# Mutating a two-helix minibinder against a plant DC-UbP/UBTD2 domain

The starting design was a 72-residue minibinder that laid two helices against a DC-UbP/UBTD2 N-terminal domain-containing protein from green plants. All structures and binding effects described here came from computation, and none was measured.

Target sequence: MGCAGSSQTKGDGTLKKVRKPKPWKHPQPLTKSQLLQLREEFWDTAPHYGGRKEIWDALRAASEADISLAQAIVDSAGVIVQNADLTICYDERGAKYELPKYVLSEPTNLIRES

Starting binder: NKRIRKALKKLLRTIIKEMRKLIKEAKRALKEYAEGDPEYIEEIREYFRKELEQLLRAFRTIRKILRRERRQ

A model of the two together, with the target as the first chain:
């Protein structure tokens, strides 16, 4: 998984390297269960408003993967990364894909349930 | 051909579903051995890396075929 960073993409705009999101706090503290429910609702809803289902599926897989694998997935799908943390991406047809921070990482103020 | 393109798009989605399954399996295995033997952790990582790379190669191949079909 370590060699994907040397790939060069000519003319399609995938020059940015994917990296870890910066630490962030959710406006309201969330339990893990609430976070997972918000994520599921997002992934179920977002494809309804546009874009292509295979690109949404690839972005979901990338959001669940470590950074080197996420890079490989977005490069393989032809996703154009505008923000390195994947919050704004485009496909090859120009459709825009916006991902909220809560699908990309856990907030620092996550409530642990035990 | 429209039927071929539809089948290839379905295959892309299937490949992504398999990648998500493997990612979840890798996370479970690595969590179980989070403080275990570093050599065994590396073996687990290498096993999943190879499996995921095969799926990524298949994804890229099918995507290239779909791009050629649209140009024709």
């Amino acid at each position: 998984m370590g060699c994907a960073g040397s790939s060069q993409t000519k003319g399609d705009g995938t020059l940015k390297k994917v990296r870890k999101p910066k630490p962030w706090k959710h406006p309201q503290p969330l339990t893990k269960s609430q976070l997972l429910q918000l994520r599921e609702e997002f992934w179920d809803t977002a494809p309804h408003y546009g874009g292509r289902k295979e690109i949404w599926d690839a972005l979901r897989a990338a959001s669940e993967a470590d950074i080197s694998l996420a890079q490989a997935i977005v490069d393989s799908a032809g996703v154009i990364v505008q923000n390195a943390d994947l919050t704004i991406c485009y496909d090859e047809r120009g459709a825009k894909y916006e991902l909220p921070k809560y699908v990309l990482s856990e907030p620092t103020n996550l409530i642990r349930e035990s | 051909n429209k039927r071929i393109r539809k089948a290839l798009k379905k295959l892309l989605r299937t490949i992504i579903k398999e990648m998500r399954k493997l990612i979840k399996e890798a996370k479970r295995a690595l969590k179980e051995y989070a403080e275990g033997d570093p050599e065994y952790i590396e073996e687990i990582r290498e096993y999943f890396r190879k499996e995921l790379e095969q799926l990524l190669r298949a994804f890229r191949t099918i995507r290239k075929i779909l791009r050629r079909e649209r140009r024709q």

The binder's first helix ran along the target from Lys53 to Leu69, making salt bridges to target Asp57 and Glu64. Its second helix covered target Leu69, Ala72, Ile73, Ser76 and Ala77, with arginines reaching Glu92 in a target loop. Each trial mutated the baseline, meaning the best design so far, and was compared with it.

## Trial 1: L52M + F59R + R60T

Binder Leu52 had packed on target Leu69, binder Phe59 on target Ser76 and Ala77, and binder Arg60 had hydrogen-bonded to target Ser76. In this variant, the predicted interaction with the target was weakened. No reliable pose emerged. Putting a charge against a small, largely uncharged patch may have hurt, though the three mutations could not be separated.

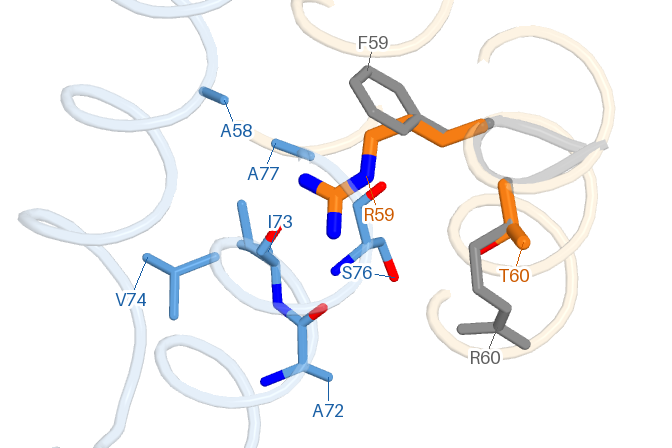
F59R and R60T overlaid on the baseline pose near target Ser76 and Ala77, with old side chains gray, new ones orange and target residues blue. These views use one predicted model apiece and draw its polar contacts as dashes; only those that persist from model to model count as bonds in the text.

## Trial 2: I16V + R20A + E53F

Binder Ile16 had rested on target Asp57 and Ala58, while binder Arg20 lay across target Arg60, Ala61 and Glu64, pairing with the glutamate. Binder Glu53 had no steady contact. The short version was likely worse binding. The model could not place the variant confidently, perhaps because shortening two contacting side chains left gaps beneath the first helix.

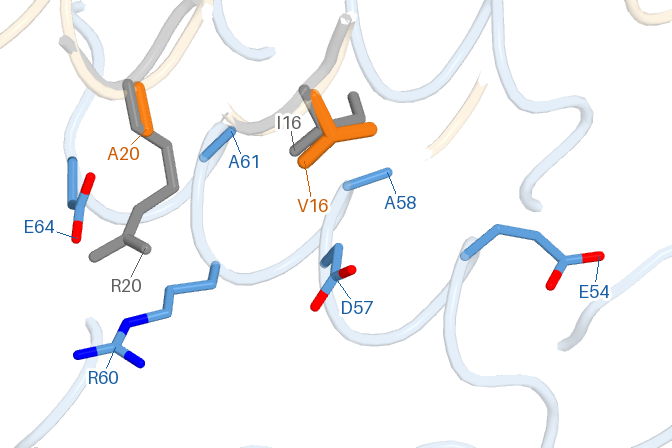
R20A and I16V overlaid on the baseline pose near target Asp57, Ala58, Ala61 and Glu64.

## Trial 3: R20K + R60Q + R70Y

Binder Arg20 had paired with target Glu64, binder Arg60 had bonded to target Ser76, and binder Arg70 had sat near the like charges of target Arg52 and Arg93. Given these mutations, predicted binding dropped. The pose became uncertain. Lysine kept the charge at position 20, but losing arginine's broad, hydrogen-bonding tip there or at 60 may have outweighed any relief from repulsion.

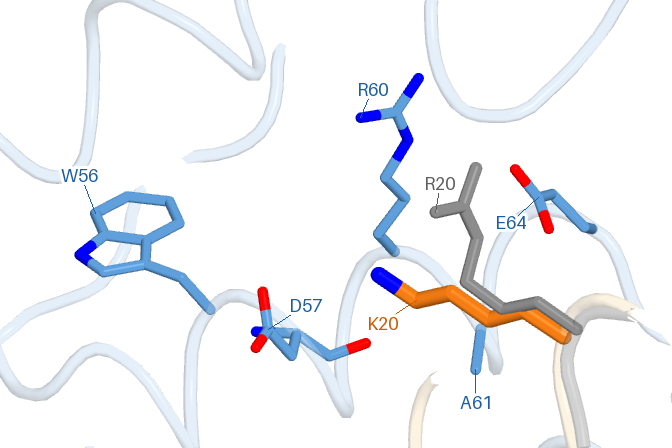
R20K overlaid on the baseline pose near target Arg60, Ala61 and Glu64.

## Trial 4: I62T

Binder Ile62, in the second helix, had made no steady contact with the target. As a variant of the baseline, I62T was a weaker predicted binder. It had no dependable pose, and interface contacts did not explain why. Threonine is more polar and less favorable in helices than isoleucine, so the binder's own fold may have suffered.

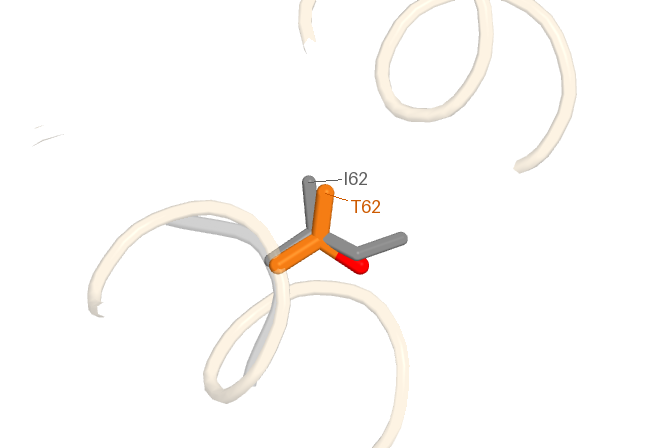
I62T, with no target residue close enough to be drawn.

## Trial 5: I16Y + L52M + R70W

Binder Ile16 had touched target Asp57 and Ala58, binder Leu52 had touched target Leu69, and binder Arg70 had neighbored target Arg52 and Arg93. The predicted call was reduced binding. No convincing placement was found. A tyrosine ring might have been too bulky over target Ala58, although either accompanying mutation could have been responsible.

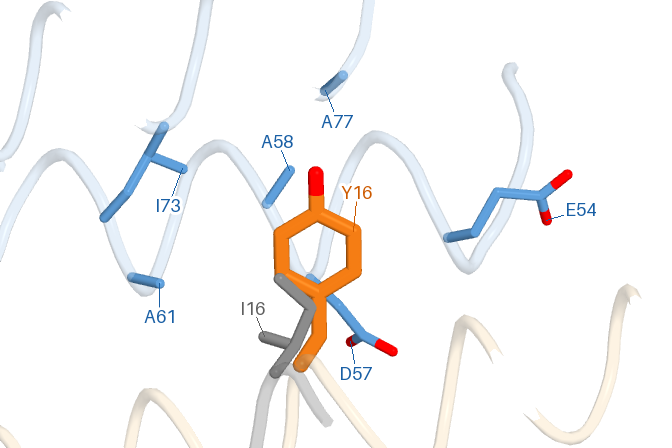
I16Y near target Glu54, Asp57 and Ala58.

## Trial 6: R20Q + L52V + L56F

Binder Arg20 had formed a salt bridge with target Glu64, while binder Leu52 and Leu56 covered target Leu69, Ala72 and Ile73. The modelled interaction was weakened. With the pose unresolved, one plausible reading was that shrinking one leucine and enlarging the other spoiled the hydrophobic fit, just as glutamine removed the salt bridge.

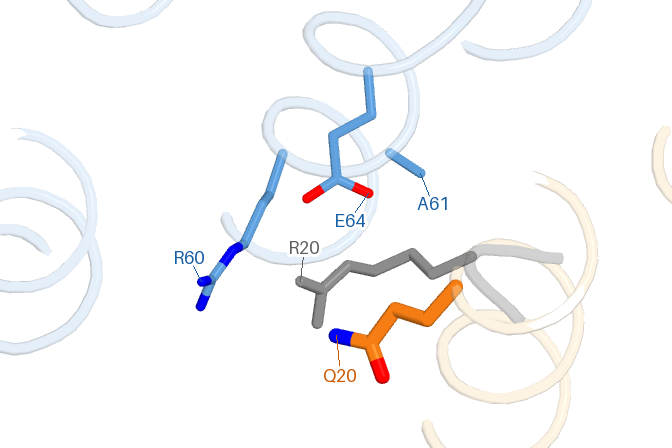
R20Q overlaid on the baseline pose near target Arg60, Ala61 and Glu64.

## Trial 7: K9R + K24M + R57V

Binder Lys9 had only grazed target Glu54, and binder Lys24 and Arg57 had no steady contacts. In short, much better binding was likely, and this variant became the baseline.

Binder Arg9 packed on target Glu54 and formed a salt bridge with it, despite lying near target Arg52 and Arg93. Binder Met24 packed on target Glu64, while binder Val57 made no steady contact. Arginine's reach and methionine's flexible, nonpolar chain plausibly extended the first helix's grip, but no mutation could be credited alone.

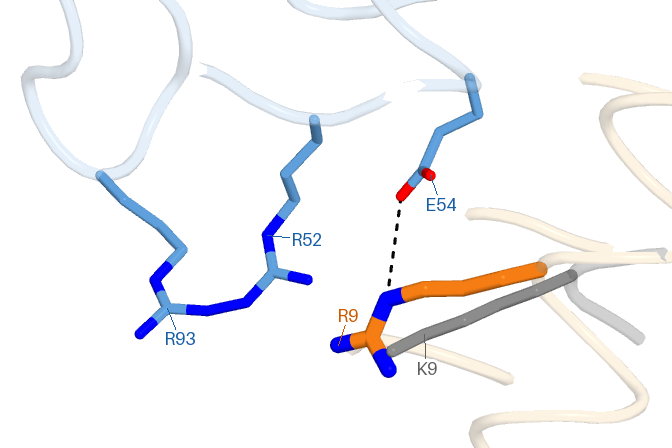
K9R near target Arg52, Glu54 and Arg93.

## Trial 8: R13N + R20Q + R49H

Binder Arg13 had packed on target Lys53 and Glu54 and paired with target Asp57. Binder Arg20 had paired with target Glu64, and in this baseline binder Arg49 hydrogen-bonded to target Ser68. Predicted binding dropped sharply. The variant found no trustworthy pose, possibly because shorter replacements gave up polar links on both helices at once.

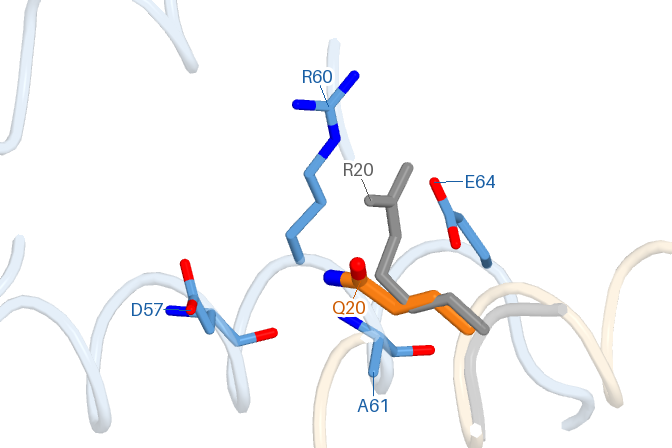
R20Q overlaid on the baseline pose near target Asp57, Arg60, Ala61 and Glu64.

## Trial 9: R13G

Binder Arg13 had lain along target Lys53 and Glu54, its charged tip meeting target Asp57. R13G was predicted to be a far weaker binder than the baseline. Binder Gly13 scarcely reached target Asp57, and neighboring binder Leu12 lost its packing on target Glu54. Glycine offers no side chain for packing or hydrogen bonding and tends to loosen helices, which probably unsettled this stretch.

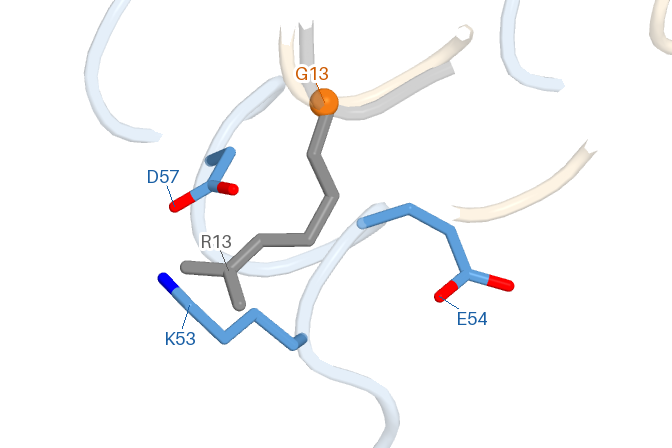
R13G near target Lys53, Glu54 and Asp57.

## Trial 10: R13Y + R49Q + R67M

Binder Arg13 and Arg67 had made salt bridges to target Asp57 and Glu92, respectively, and binder Arg49 had bonded to target Ser68. The prediction was greatly reduced binding. The model settled on no clear pose. Neutralizing partners for acidic residues at opposite ends of the site may have been costly, as may the ring's bulk at position 13.

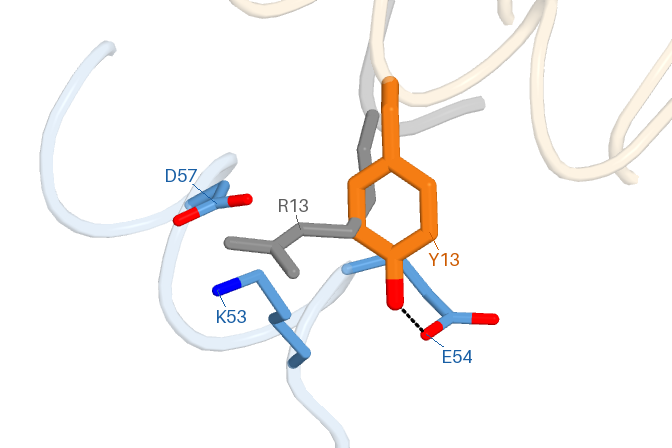
R13Y near target Lys53, Glu54 and Asp57.

## Trial 11: R13S + R49A + R67L

These mutations replaced the same binder arginines, the partners of target Asp57, Ser68 and Glu92. The computed interaction was greatly weakened. Binder Ser13 still hydrogen-bonded to target Asp57, but binder Ala49 had no steady contact and binder Leu67 only brushed target Glu92. Serine thus kept a polar link, whereas the nonpolar replacements on the second helix could not, which may account for much of the loss.

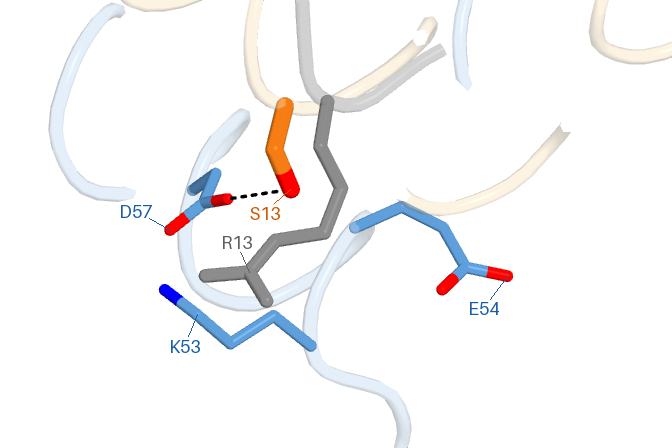
R13S near target Lys53, Glu54 and Asp57.

## Trial 12: L56I + R63P + R70I

Binder Leu56 had packed on target Ala72 and Ile73. Binder Arg63 had bonded to the backbone of target Ser76 and Ala77 and paired with target Glu92, while binder Arg70 just skimmed target Arg93. Much worse binding was the likely result. No firm pose remained. Proline was the chief suspect, since it both disrupts a helix and lacks arginine's hydrogen-bond donors.

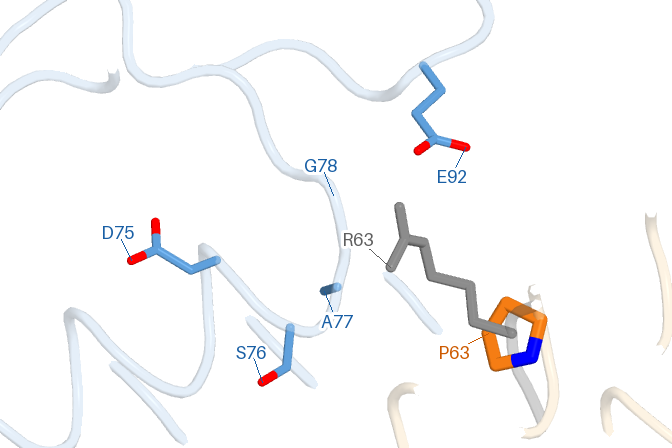
R63P overlaid on the baseline pose near target Ser76, Ala77, Gly78 and Glu92.

## Trial 13: R20L

Binder Arg20 had packed on target Arg60 and Ala61 and paired with target Glu64. Given R20L, predicted binding fell steeply. The placement became unreliable. Leucine removed the repulsion from target Arg60, but it was probably too short and too purely nonpolar for a spot where alanine is flanked by long, charged side chains.

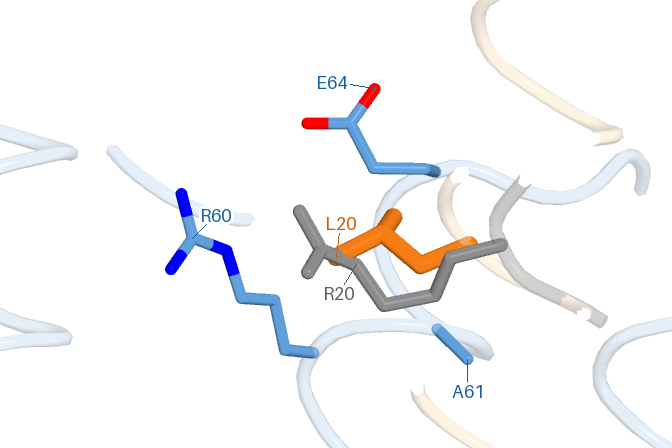
R20L near target Arg60, Ala61 and Glu64.

## Trial 14: R13S + R20Y + F59L

Binder Arg13 and Arg20 had paired with target Asp57 and Glu64, and binder Phe59 had covered target Ser76 and Ala77. This variant was a stronger predicted binder and became the baseline.

Binder Tyr20 packed across target Arg60, Ala61 and Glu64 and hydrogen-bonded to that arginine. Binder Leu59 kept phenylalanine's contacts, while binder Ser13 hardly touched target Asp57. Binder Lys27 gained a salt bridge to target Glu64, and binder Ile23 reached target Ala61. However, binder Arg9 and Leu12 lost packing on target Glu54, binder Leu52 eased off target Leu69, and binder Lys17 neared the like charge of target Lys53.

Tyrosine plausibly helped by offering a broad face and a polar tip without a positive charge, though its effect was not isolated.

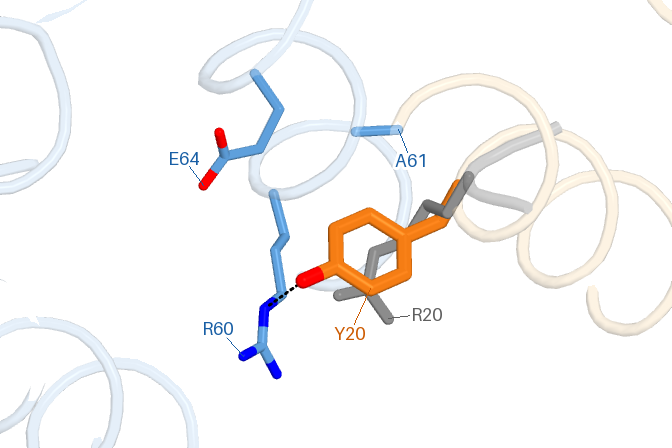
R20Y near target Arg60, Ala61 and Glu64.

## Trial 15: K17Q + Y20D + I23L

Binder Lys17 had sat near target Lys53, binder Tyr20 had spanned target Arg60, Ala61 and Glu64, and binder Ile23 had nestled against target Ala61, Glu64, Ala65 and Leu69. The predicted call was much reduced binding. The pose was left in doubt. Aspartate may have sacrificed the ring's packing while bringing a negative charge near target Glu64.

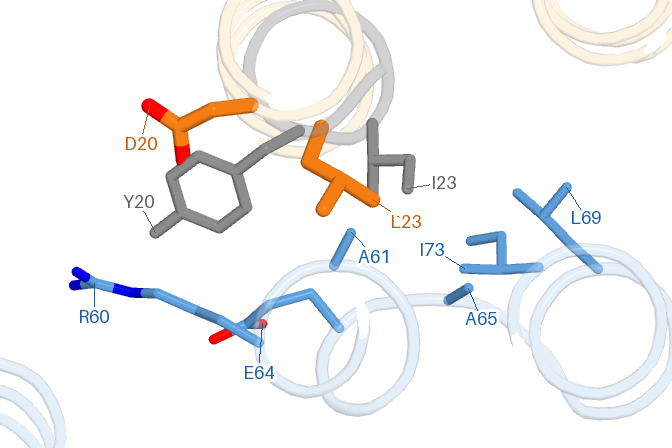
I23L and Y20D overlaid on the baseline pose near target Arg60, Ala61, Glu64, Ala65 and Leu69.

## Trial 16: R9S + L59F + R63P

Binder Arg9 had paired with target Glu54, binder Leu59 had packed on target Ser76 and Ala77, and binder Arg63 had bonded to the backbone of target Ala77. The modelled interaction was severely weakened. No credible pose emerged. Earlier baselines had accommodated phenylalanine at 59, so the proline or the lost salt bridge seemed the likelier cause.

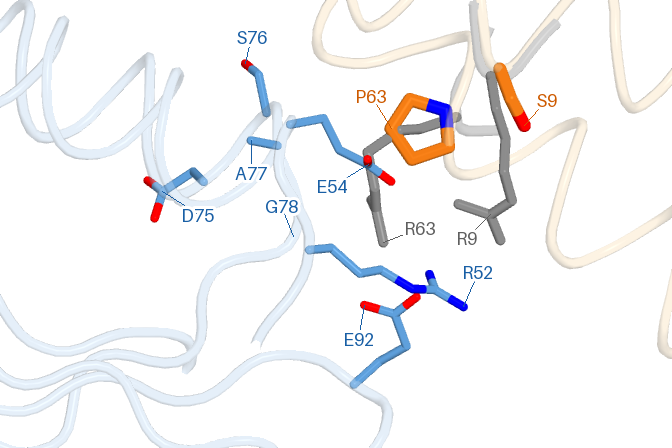
R63P and R9S overlaid on the baseline pose near target Glu54, Ser76, Ala77 and Glu92.

## Trial 17: K17M + Y20R + L52P

Binder Lys17 had neighbored target Lys53, binder Tyr20 had bonded to target Arg60, and binder Leu52 had only lightly touched target Leu69. The short version was likely far worse binding. The model could not position this variant with confidence. Proline may have bent the second helix, and restoring arginine at 20 may have revived repulsion from target Arg60.

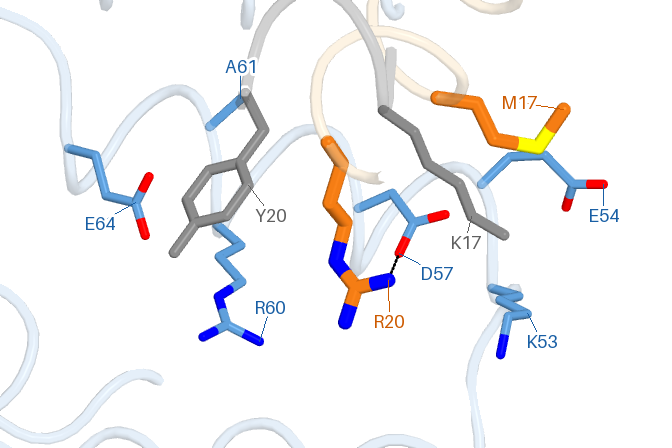
Y20R and K17M near target Lys53, Asp57, Arg60 and Glu64.

## Trial 18: I16L

Binder Ile16 had packed on target Glu54, Asp57 and Ala58. Given I16L, predicted binding rose, and the mutation was kept. Binder Leu16 touched the same residues, but binder Arg9 and Ser13 now packed on target Glu54, and the serine hydrogen-bonded to target Asp57. Leucine branches farther from the backbone than isoleucine and favors helices, which may have let this segment settle more closely.

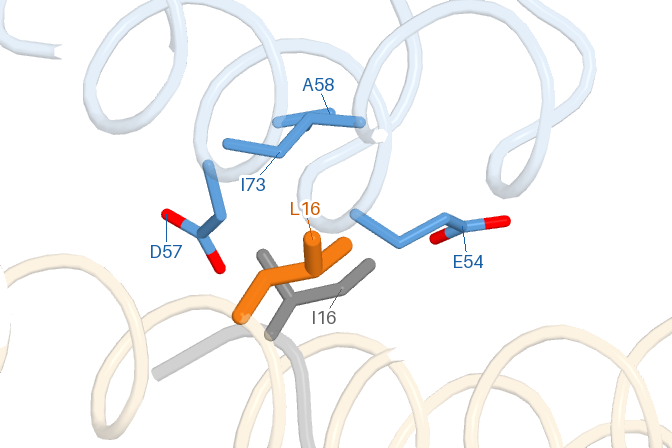
I16L near target Glu54, Asp57, Ala58 and Ile73.

## The resulting design

The best design came from trial 18 and carried K9R + R13S + I16L + R20Y + K24M + R57V + F59L. Its modelled interface was confident, and it was predicted to bind far better than the start.

Final binder: NKRIRKALRKLLSTILKEMYKLIMEAKRALKEYAEGDPEYIEEIREYFRKELEQLLVALRTIRKILRRERRQ

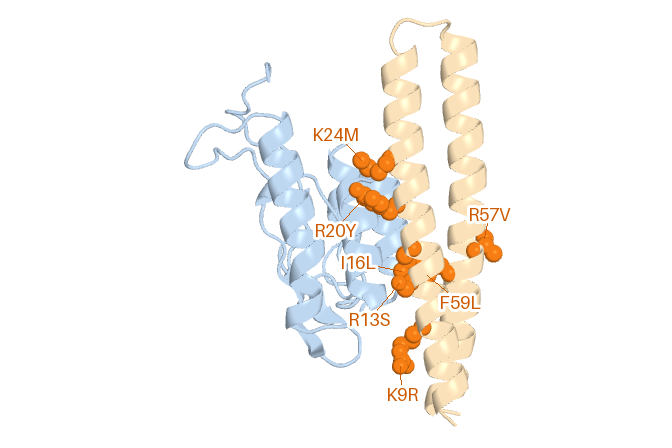
The whole final complex, with the target pale blue, the binder pale orange and side chains that differ from the start as orange spheres.

## What this target wants from a binder

Along the first helix, the predictions favored nonpolar packing edged by polar partners. Leucine at binder position 16 fitted over target Ala58, and a broad, polar-tipped tyrosine at 20 covered target Arg60, Ala61 and Glu64. Binder Met19 and Ile23 met target Ile73 and Leu69, respectively. Binder Arg9 and Ser13 attended target Glu54 and Asp57, while binder Met24 and Lys27 engaged target Glu64.

On the second helix, the favored design placed leucines at 56 and 59 against target Ala72, Ile73 and Ser76. Binder Arg60 and Arg63 donated hydrogen bonds to target Ser76 and the Ala77 backbone, and binder Arg63, Arg67 and Arg70 paired with target Glu92. Many of these positions were changed only in combination, and binder Met19 and Lys27 never were, so their individual importance remained uncertain.

The predictions argued against binder glycine at 13, leucine at 20 and threonine at 62, each tested alone. Less directly, they also disfavored short side chains at 20, prolines within the second helix, and removing several contacting arginines without supplying other contacts.